The starting design was an antibody Fv modelled against a copper ion binding protein from Clostridiaceae.

Target sequence: MKKMIVIEGMSCNHCTGRVERALSELDGVVVESVSVDKKNAVIKLEKEIDESVIRQTVDDAGYDVMEIREI

Starting design: VH: QVQLVQSGAEVKKPGASVKVSCKASGYDFTTKDINWMRQAPGQGLEWMGWILPRSGDTTYADKFQGRVTFTLDTSISTAYMELSRLRSDDTAVYYCARPDPPPNTLYSPISIWGQGTLVTVSS VL: DVVMTQSPLSLPVTLGQPASISCRSSQSLVRHYRNTKLHWYLQKPGQSPQLLIYLVSNRASGVPDRFSGSGSGTDFTLKISRVEAEDVGVYYCMQSLGFTETFGQGTKLEIK

Predicted structure:
Amino acid sequence: MKKMIVIEGMSCNHCTGRVERALSELDGVVVESVSVDKKNAVIKLEKEIDESVIRQTVDDAGYDVMEIREI
Amino acid sequence: QVQLVQSGAEVKKPGASVKVSCKASGYDFTTKDINWMRQAPGQGLEWMGWILPRSGDTTYADKFQGRVTFTLDTSISTAYMELSRLRSDDTAVYYCARPDPPPNTLYSPISIWGQGTLVTVSS
Amino acid sequence: DVVMTQSPLSLPVTLGQPASISCRSSQSLVRHYRNTKLHWYLQKPGQSPQLLIYLVSNRASGVPDRFSGSGSGTDFTLKISRVEAEDVGVYYCMQSLGFTETFGQGTKLEIK
């Protein structure tokens, strides 16, 4: 199952690496992309994960989650 | 299962470079960061940096910035650490490591370590 | 960078007695909501490091109940309720906050 995470606050520098690494620390999450231009991250879920865990993970990395949707 | 196997011990002279390999198996190599640490004889662990195999992004500890380079060959699931302009105080065991979750958890702390590679720098 | 300071650096312990290792960070390891990224590793003689405790207090797979972690903010403690012969080695705390990671200096635990 894939989810798109809409993220505010990413600049064009090192933000994508921070978000990617943070999400990759979650078991069962495969990061497919993180885009400053599209303001999102796309993840593949290999196990069920509560959206609140995803939100907290991105928030702890320093960015705001605006929406999480299935794609 | 998940395994990191490093290249063998090396002896180098000051001023040379060394390239240590870390071959991964048992998982999709592109899904987890690879961290590099070192440990001088009788000393503590020292983090050198990480590389993200999917994006190629790297971060190097300040102490090694300008002398260390992390690279990948994804076709053989192998990460490399190259350290240049070697000095005698670069003599250490070098480790690669990656995250892996404990059972029944979502968080993946660094827990899978390679066996270590002794690099000896002597005149 | 976050500096991690361990004490003691050398810890001789009588078999069966408790042991306690302190780790202090130069800045708070607390994030907005909860997960304090402080971990403990044991390196047994001749081996690669192994994870003992992650996120302050969670035991890694196969780690006996006699190991426990606690602390918050800048001050953290690893406790061994009863030291056994297999516990000999060097214990490291490590922080994984932000982009960089740092280890404490290590605490060498030996049986007296």
């Amino acid at each position: 199952m894939k989810k798109m995470i809409v993220i505010e606050g990413m600049s064009c520098n090192h933000c994508t690496g921070r978000v990617e690494r943070a999400l990759s620390e979650l078991d069962g999450v495969v990061v497919e992309s993180v885009s400053v231009d599209k303001k999102n991250a796309v993840i593949k879920l290999e196990k069920e994960i509560d959206e609140s865990v995803i939100r907290q993970t991105v928030d702890d990395a320093g960015y705001d989650v605006m929406e999480i949707r299935e794609i | 299962q998940v395994q990191l196997v490093q290249s063998g011990a090396e002896v180098k002279k000051p001023g040379a470079s060394v390239k240590v390999s870390c071959k991964a198996s048992g998982y999709d190599f592109t899904t987890k960061d690879i961290n590099w640490m070192r440990q001088a004889p009788g000393q503590g662990l020292e983090w050198m940096g990480w590389i993200l195999p999917r994006s190629g992004d790297t971060t190097y500890a300040d102490k090694f910035q300008g002398r260390v380079t992390f690279t990948l060959d994804t076709s053989i699931s192998t990460a490399y650490m190259e350290l240049s302009r070697l000095r005698s105080d670069d003599t250490a065991v070098y480790y690669c490591a990656r995250p892996d979750p404990p059972p029944n958890t979502l968080y993946s702390p660094i827990s899978i370590w390679g066996q270590g590679t002794l690099v000896t720098v002597s005149s | 960078d976050v500096v991690m300071t361990q004490s003691p650096l050398s810890l001789p312990v009588t078999l069966g007695q408790p042991a306690s290792i302190s780790c202090r960070s130069s800045q708070s390891l607390v994030r907005h909501y909860r997960n304090t990224k402080l971990h403990w590793y044991l390196q047994k003689p001749g081996q690669s490091p192994q994870l003992l405790i992650y996120l302050v207090s969670n035991r890694a797979s196969g780690v006996p109940d006699r190991f426990s972690g606690s602390g918050s903010g800048t001050d953290f403690t690893l406790k061994i309720s009863r030291v056994e012969a297999e516990d000999v080695g060097v214990y490291y705390c490590m922080q994984s906050l932000g982009f960089t990671e740092t280890f404490g200096q290590g605490t060498k635990l030996e049986i007296k």

Structures and binding changes alike were computed predictions, not measurements. Binder residues are marked HC (heavy chain) or LC (light chain) and numbered sequentially along each chain; unmarked residues belong to the target.

The Fv sat mainly against the target's helices. Target R21 formed salt bridges with HC D33 and LC E101, hydrogen-bonded to HC N35, and lay against HC W50 and HC L52. Nearby, HC R54 and HC S55 engaged target E20. CDR-H3 made backbone hydrogen bonds with target E25 and D27, while CDR-L1 faced the acidic E25, D59 and D60. Each mutant was built on and compared with the baseline, the best design up to that point.

## Mutant 1: HC L106→I

HC L106, in CDR-H3, rested against target I49 and V53 and shared a backbone hydrogen bond with D27. The HC L106→I variant was predicted to bind the target better and became the baseline. Isoleucine kept those contacts and added target L26, although HC T31 left target V30 and HC D57 approached the like-charged E20. Branching nearer the backbone probably suited this hydrophobic patch.

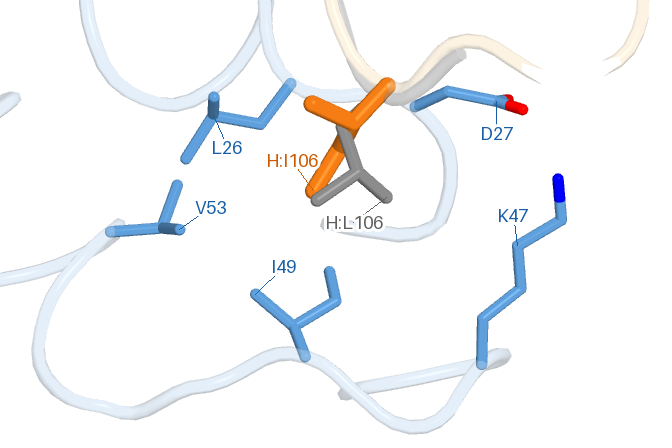
HC L106→I beside target L26, D27, I49 and V53, with the old side chain gray, the new one orange and target residues blue. Each close-up shows one of several predicted models, with close polar atoms joined by dashes; the discussion ignores those that don't recur across predictions.

## Mutant 2: LC E101→Y

LC E101, in CDR-L3, formed a salt bridge with target R21. When LC E101→Y was set against the baseline, the predicted advantage lay heavily with the baseline. The mutant could not be placed reliably on the target. A bulky, neutral ring presumably could not replace the carboxylate that balanced the arginine's charge.

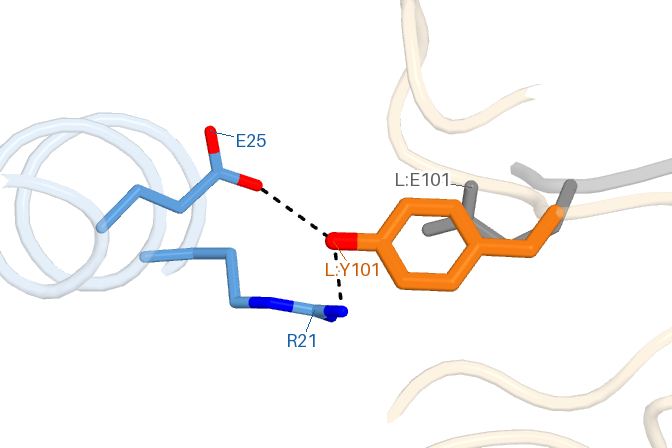
LC E101→Y with target R21 and E25.

## Mutant 3: LC N35→P

LC N35, in CDR-L1, had no consistent contact with the target. LC N35→P amounted to an upgrade in predicted binding and was carried forward. Proline made no stable contact either, but HC Y107 now met target L26, and LC R31 lost a hydrogen bond to the D60 backbone. Proline may have stiffened the loop usefully, though the contacts gave no clear explanation.

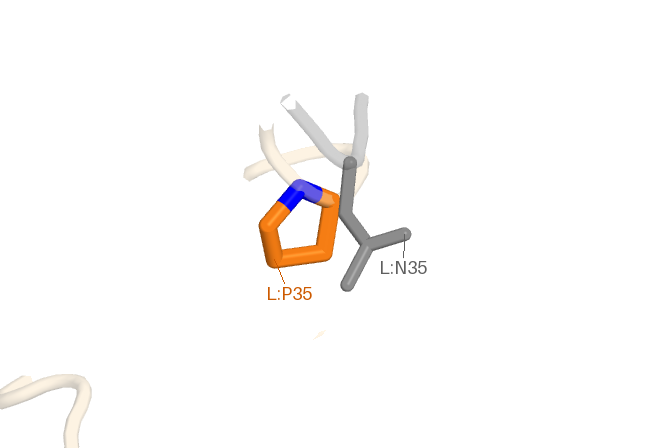
LC N35→P, with no target residue near enough to be drawn.

## Mutant 4: HC D57→N and HC S108→N

HC D57, in CDR-H2, hydrogen-bonded to target T16 and the G17 backbone, close to the like charge of E20. HC S108, in CDR-H3, lay against target E25 and bonded to its backbone through both main chain and side chain. With HC D57→N and HC S108→N made together, binding was expected to be severely compromised, and neither was kept. HC N57 hydrogen-bonded to E20, while HC N108 retained the E25 bonds and also touched D27. HC R54 lost its E20 salt bridge and its bond to the E32 backbone, a plausible cost that could not be assigned to either edit.

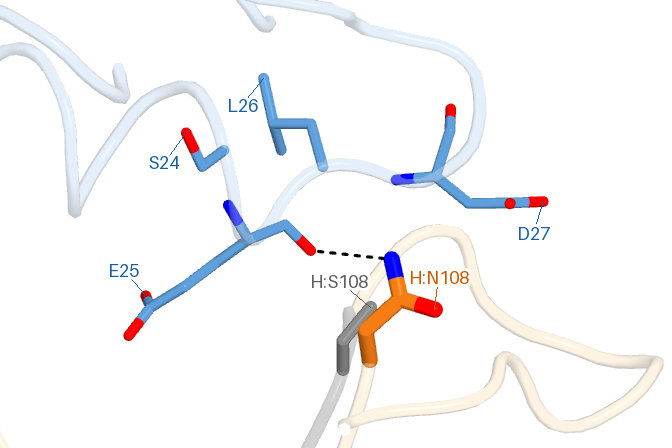
HC S108→N with target S24, E25, L26 and D27.

## Mutant 5: HC S108→R and LC R34→K

HC S108 held the target E25 backbone, and LC R34, in CDR-L1, formed salt bridges with E25 and D60. The computed effect of HC S108→R with LC R34→K on binding was strongly negative, so the baseline stood. No dependable arrangement of the complex emerged. Arginine may have been too large for the serine's site, but the lysine could also have contributed.

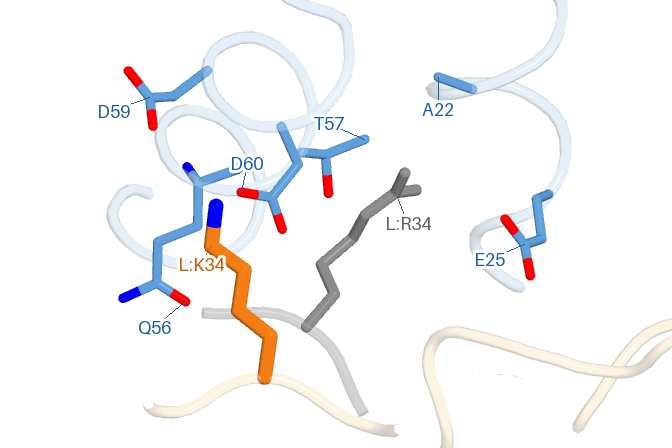
LC R34→K, laid onto the earlier design's pose, with target E25, D59 and D60.

## Mutant 6: LC R31→N

LC R31, in CDR-L1, leaned on target D60. The LC R31→N variant was predicted to bind about equally well and was not adopted. Asparagine only grazed D60, while LC Y33 settled against D59 and D60 and HC W50 lost contact with G17. The arginine had no salt bridge in this baseline, which may explain why it was replaceable.

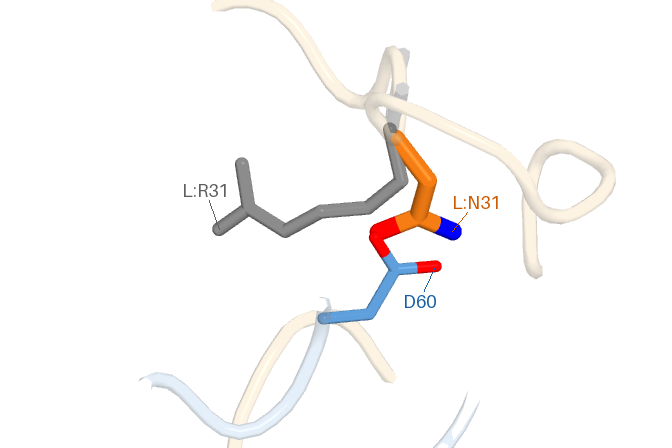
LC R31→N with target D60.

## Mutant 7: HC D100→N and LC R34→G

HC D100, in CDR-H3, made no lasting target contact, whereas LC R34 paired with target E25 and D60. Between the baseline and the variant carrying HC D100→N and LC R34→G, predicted binding favored the variant, and both edits were retained. The arginine's salt bridges were gone, but the backbones of LC G34 and LC Y33 hydrogen-bonded to D60. LC R31 gained a salt bridge to D60, and LC Y33 contacted D59. Glycine may have let the loop close around D60, and asparagine removed a negative charge from a binder facing an acidic surface. Neither edit was tested alone.

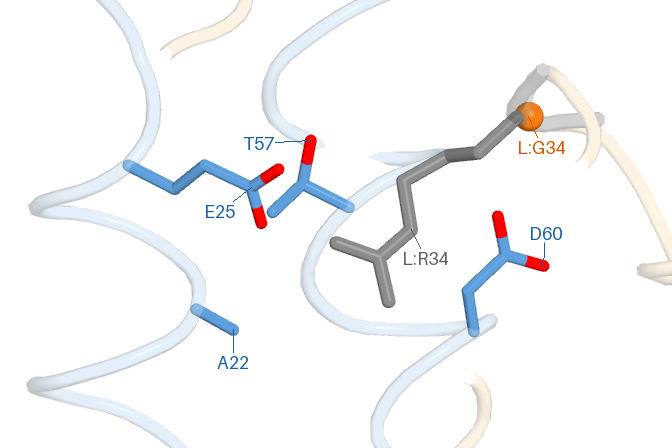
LC R34→G with target A22, E25, T57 and D60.

## Mutant 8: HC P101→Q and LC R31→K

HC P101, in CDR-H3, lay against target D27, and LC R31 now formed a salt bridge with D60. HC P101→Q with LC R31→K represented a large downgrade in modelled binding and was dropped. Both new side chains touched the same partners, but lysine made no salt bridge. That loss, a looser CDR-H3 without its proline, or both could have been responsible.

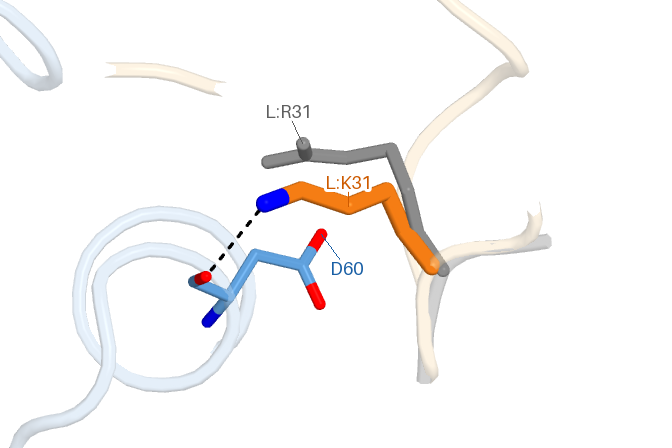
LC R31→K with target D60.

## Mutant 9: HC S108→T

HC S108 sat against target E25, hydrogen-bonded to its backbone. With HC S108→T in place, binding was expected to be compromised, and serine stayed. Threonine preserved the bonds and also reached D27, while HC D33 lost its close packing against target R21. Since the hydroxyl remained, the extra methyl group probably fitted poorly in a tight site.

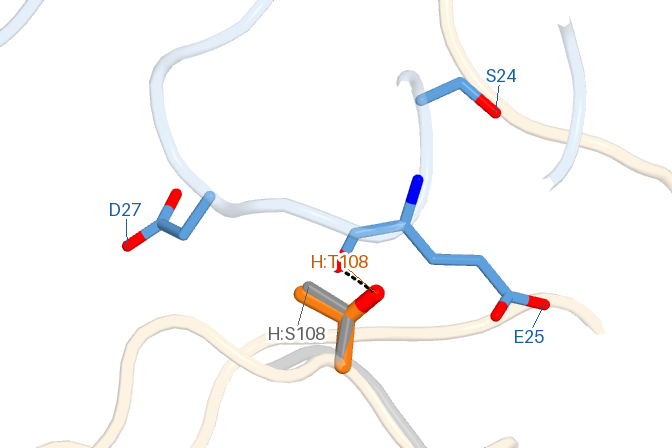
HC S108→T with target S24, E25 and D27.

## Mutant 10: HC R54→K

HC R54, in CDR-H2, lay along target E20 and E32, forming a salt bridge with the former and a hydrogen bond to the backbone of the latter. The predicted effect of HC R54→K on binding was negative, leaving the baseline unchanged. Lysine merely brushed E20, V31 and E32, and the packing of HC D33 against R21 and of HC W50 against G17 lapsed. Positive charge alone seemed insufficient, probably because arginine's longer reach and broad guanidinium group could serve both partners.

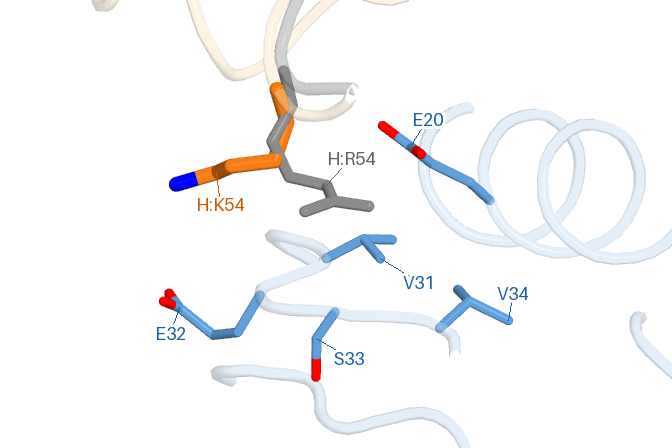
HC R54→K with target E20, V31 and E32.

## Mutant 11: HC I106→G and LC F99→Y

HC I106 nestled against target L26 and I49 and bonded to the D27 backbone. LC F99, in CDR-L3, covered target R18 and A61. The variant with HC I106→G and LC F99→Y was predicted to bind far worse and was set aside. Glycine scarcely met the target, and HC Y107 also left L26. LC Y99 stayed against R18 and hydrogen-bonded to it, but lost A61. Uncovering the hydrophobic patch was a likely cost, although the edits were not separated.

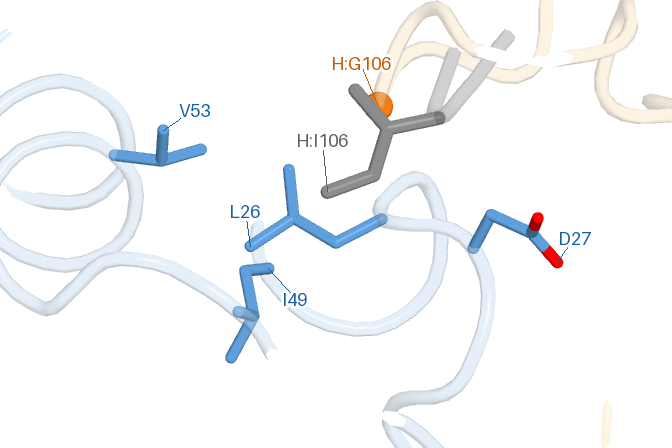
HC I106→G with target L26, D27, I49 and V53.

## Mutant 12: LC H32→K

LC H32, in CDR-L1, hydrogen-bonded to target D59. In computed binding, LC H32→K tied with the baseline, so histidine remained. Lysine formed a salt bridge with D59, but D60 lost its packing with LC R31 and its hydrogen bond from the LC Y33 backbone. The gain at one aspartate may have been offset at its neighbor.

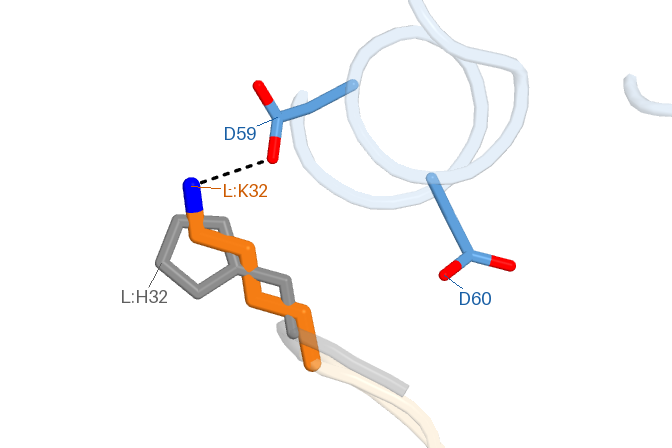
LC H32→K with target D59 and D60.

## Mutant 13: HC P99→Y and LC R31→K

HC P99, in CDR-H3, had no regular target partner, while LC R31 paired with target D60. HC P99→Y with LC R31→K came out as a steep downgrade in predicted binding and was not kept. Tyrosine hydrogen-bonded to target R21 and pressed against R21 and E25, while HC D33 lost its packing against R21. Lysine again touched D60 without a salt bridge. Crowding around R21, the missing ion pair, or both may have outweighed the added contacts.

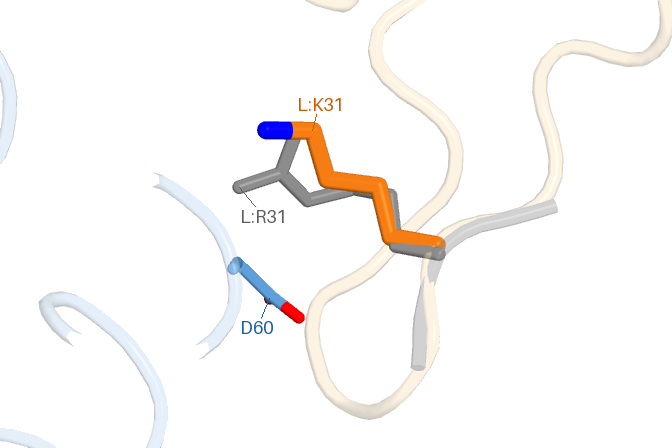
LC R31→K beside target D60.

## Mutant 14: HC W50→E

HC W50, in CDR-H2, rested on target G17 and R21. Under HC W50→E, binding was expected to be badly compromised, and tryptophan was retained. The mutant's position on the target was too uncertain to read contacts from. Although glutamate could in principle pair with R21, that arginine already had acidic partners, and the broad aromatic surface was probably more valuable than another charge.

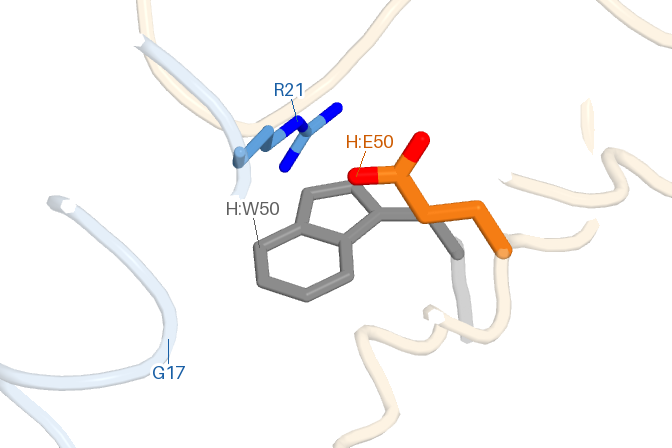
HC W50→E with target G17 and R21.

## Mutant 15: HC P101→A and HC S108→D

HC P101 touched target D27, and HC S108 held the E25 backbone. The modelled effect of HC P101→A with HC S108→D on binding was strongly negative, and neither was adopted. Alanine still met D27. Aspartate kept the main-chain bond to E25 but lost the side-chain one, and packing also lapsed between HC I106 and L26 and between HC D33 and R21. A carboxylate cannot donate serine's hydrogen bond and may have been repelled by E25 and D27, though losing the proline could also have mattered.

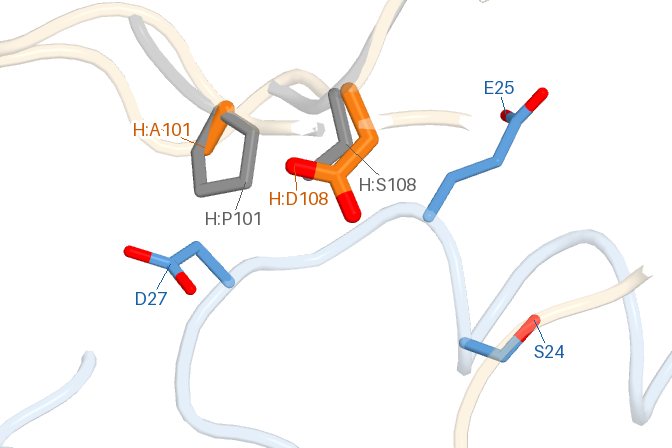
HC S108→D and HC P101→A with target S24, E25 and D27.

## The best design

Mutant 7 was the best of the series, with predicted binding far better than that of the start and a confidently modelled interface. It carried HC D100→N, HC L106→I, LC R34→G and LC N35→P.

Final design: VH: QVQLVQSGAEVKKPGASVKVSCKASGYDFTTKDINWMRQAPGQGLEWMGWILPRSGDTTYADKFQGRVTFTLDTSISTAYMELSRLRSDDTAVYYCARPNPPPNTIYSPISIWGQGTLVTVSS VL: DVVMTQSPLSLPVTLGQPASISCRSSQSLVRHYGPTKLHWYLQKPGQSPQLLIYLVSNRASGVPDRFSGSGSGTDFTLKISRVEAEDVGVYYCMQSLGFTETFGQGTKLEIK

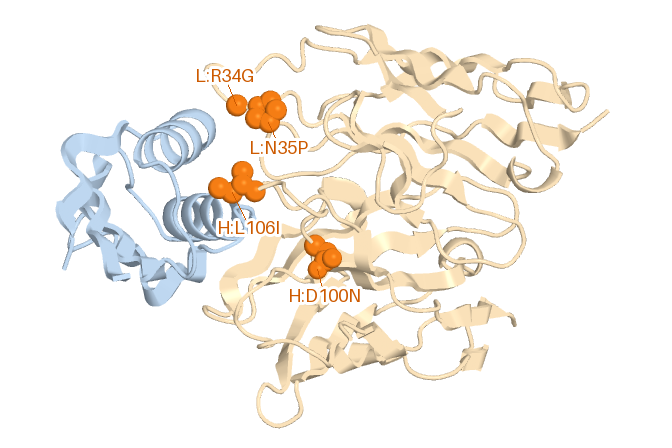
The whole final complex, with the target pale blue, the binder pale orange and the side chains that differ from the start as orange spheres.

## What the predictions favored

The predictions favored surrounding target R21 with carboxylates at HC 33 and LC 101, asparagine at HC 35 and tryptophan at HC 50. Target E20 was better served by arginine than lysine at HC 54. The patch at target L26 and I49 suited a hydrophobic side chain at HC 106, with isoleucine ahead of leucine, and the E25 backbone suited a small hydrogen-bond donor, serine, at HC 108.

Opposite target D59 and D60, the favored loop combined LC R31, LC G34 and LC P35, and accepted histidine or lysine at LC 32. Support for LC G34 and HC N100 came only from their joint test. The case for keeping LC R31, HC P99 and HC P101 also rested on paired edits, and LC R31 had been replaceable before it formed its salt bridge.

The predictions argued against replacing the acid at LC 101 or the ring at HC 50, shortening the arginine at HC 54, and adding bulk at HC 108. Less directly, they disfavored charge at HC 108, glycine at HC 106 and a large ring at HC 99.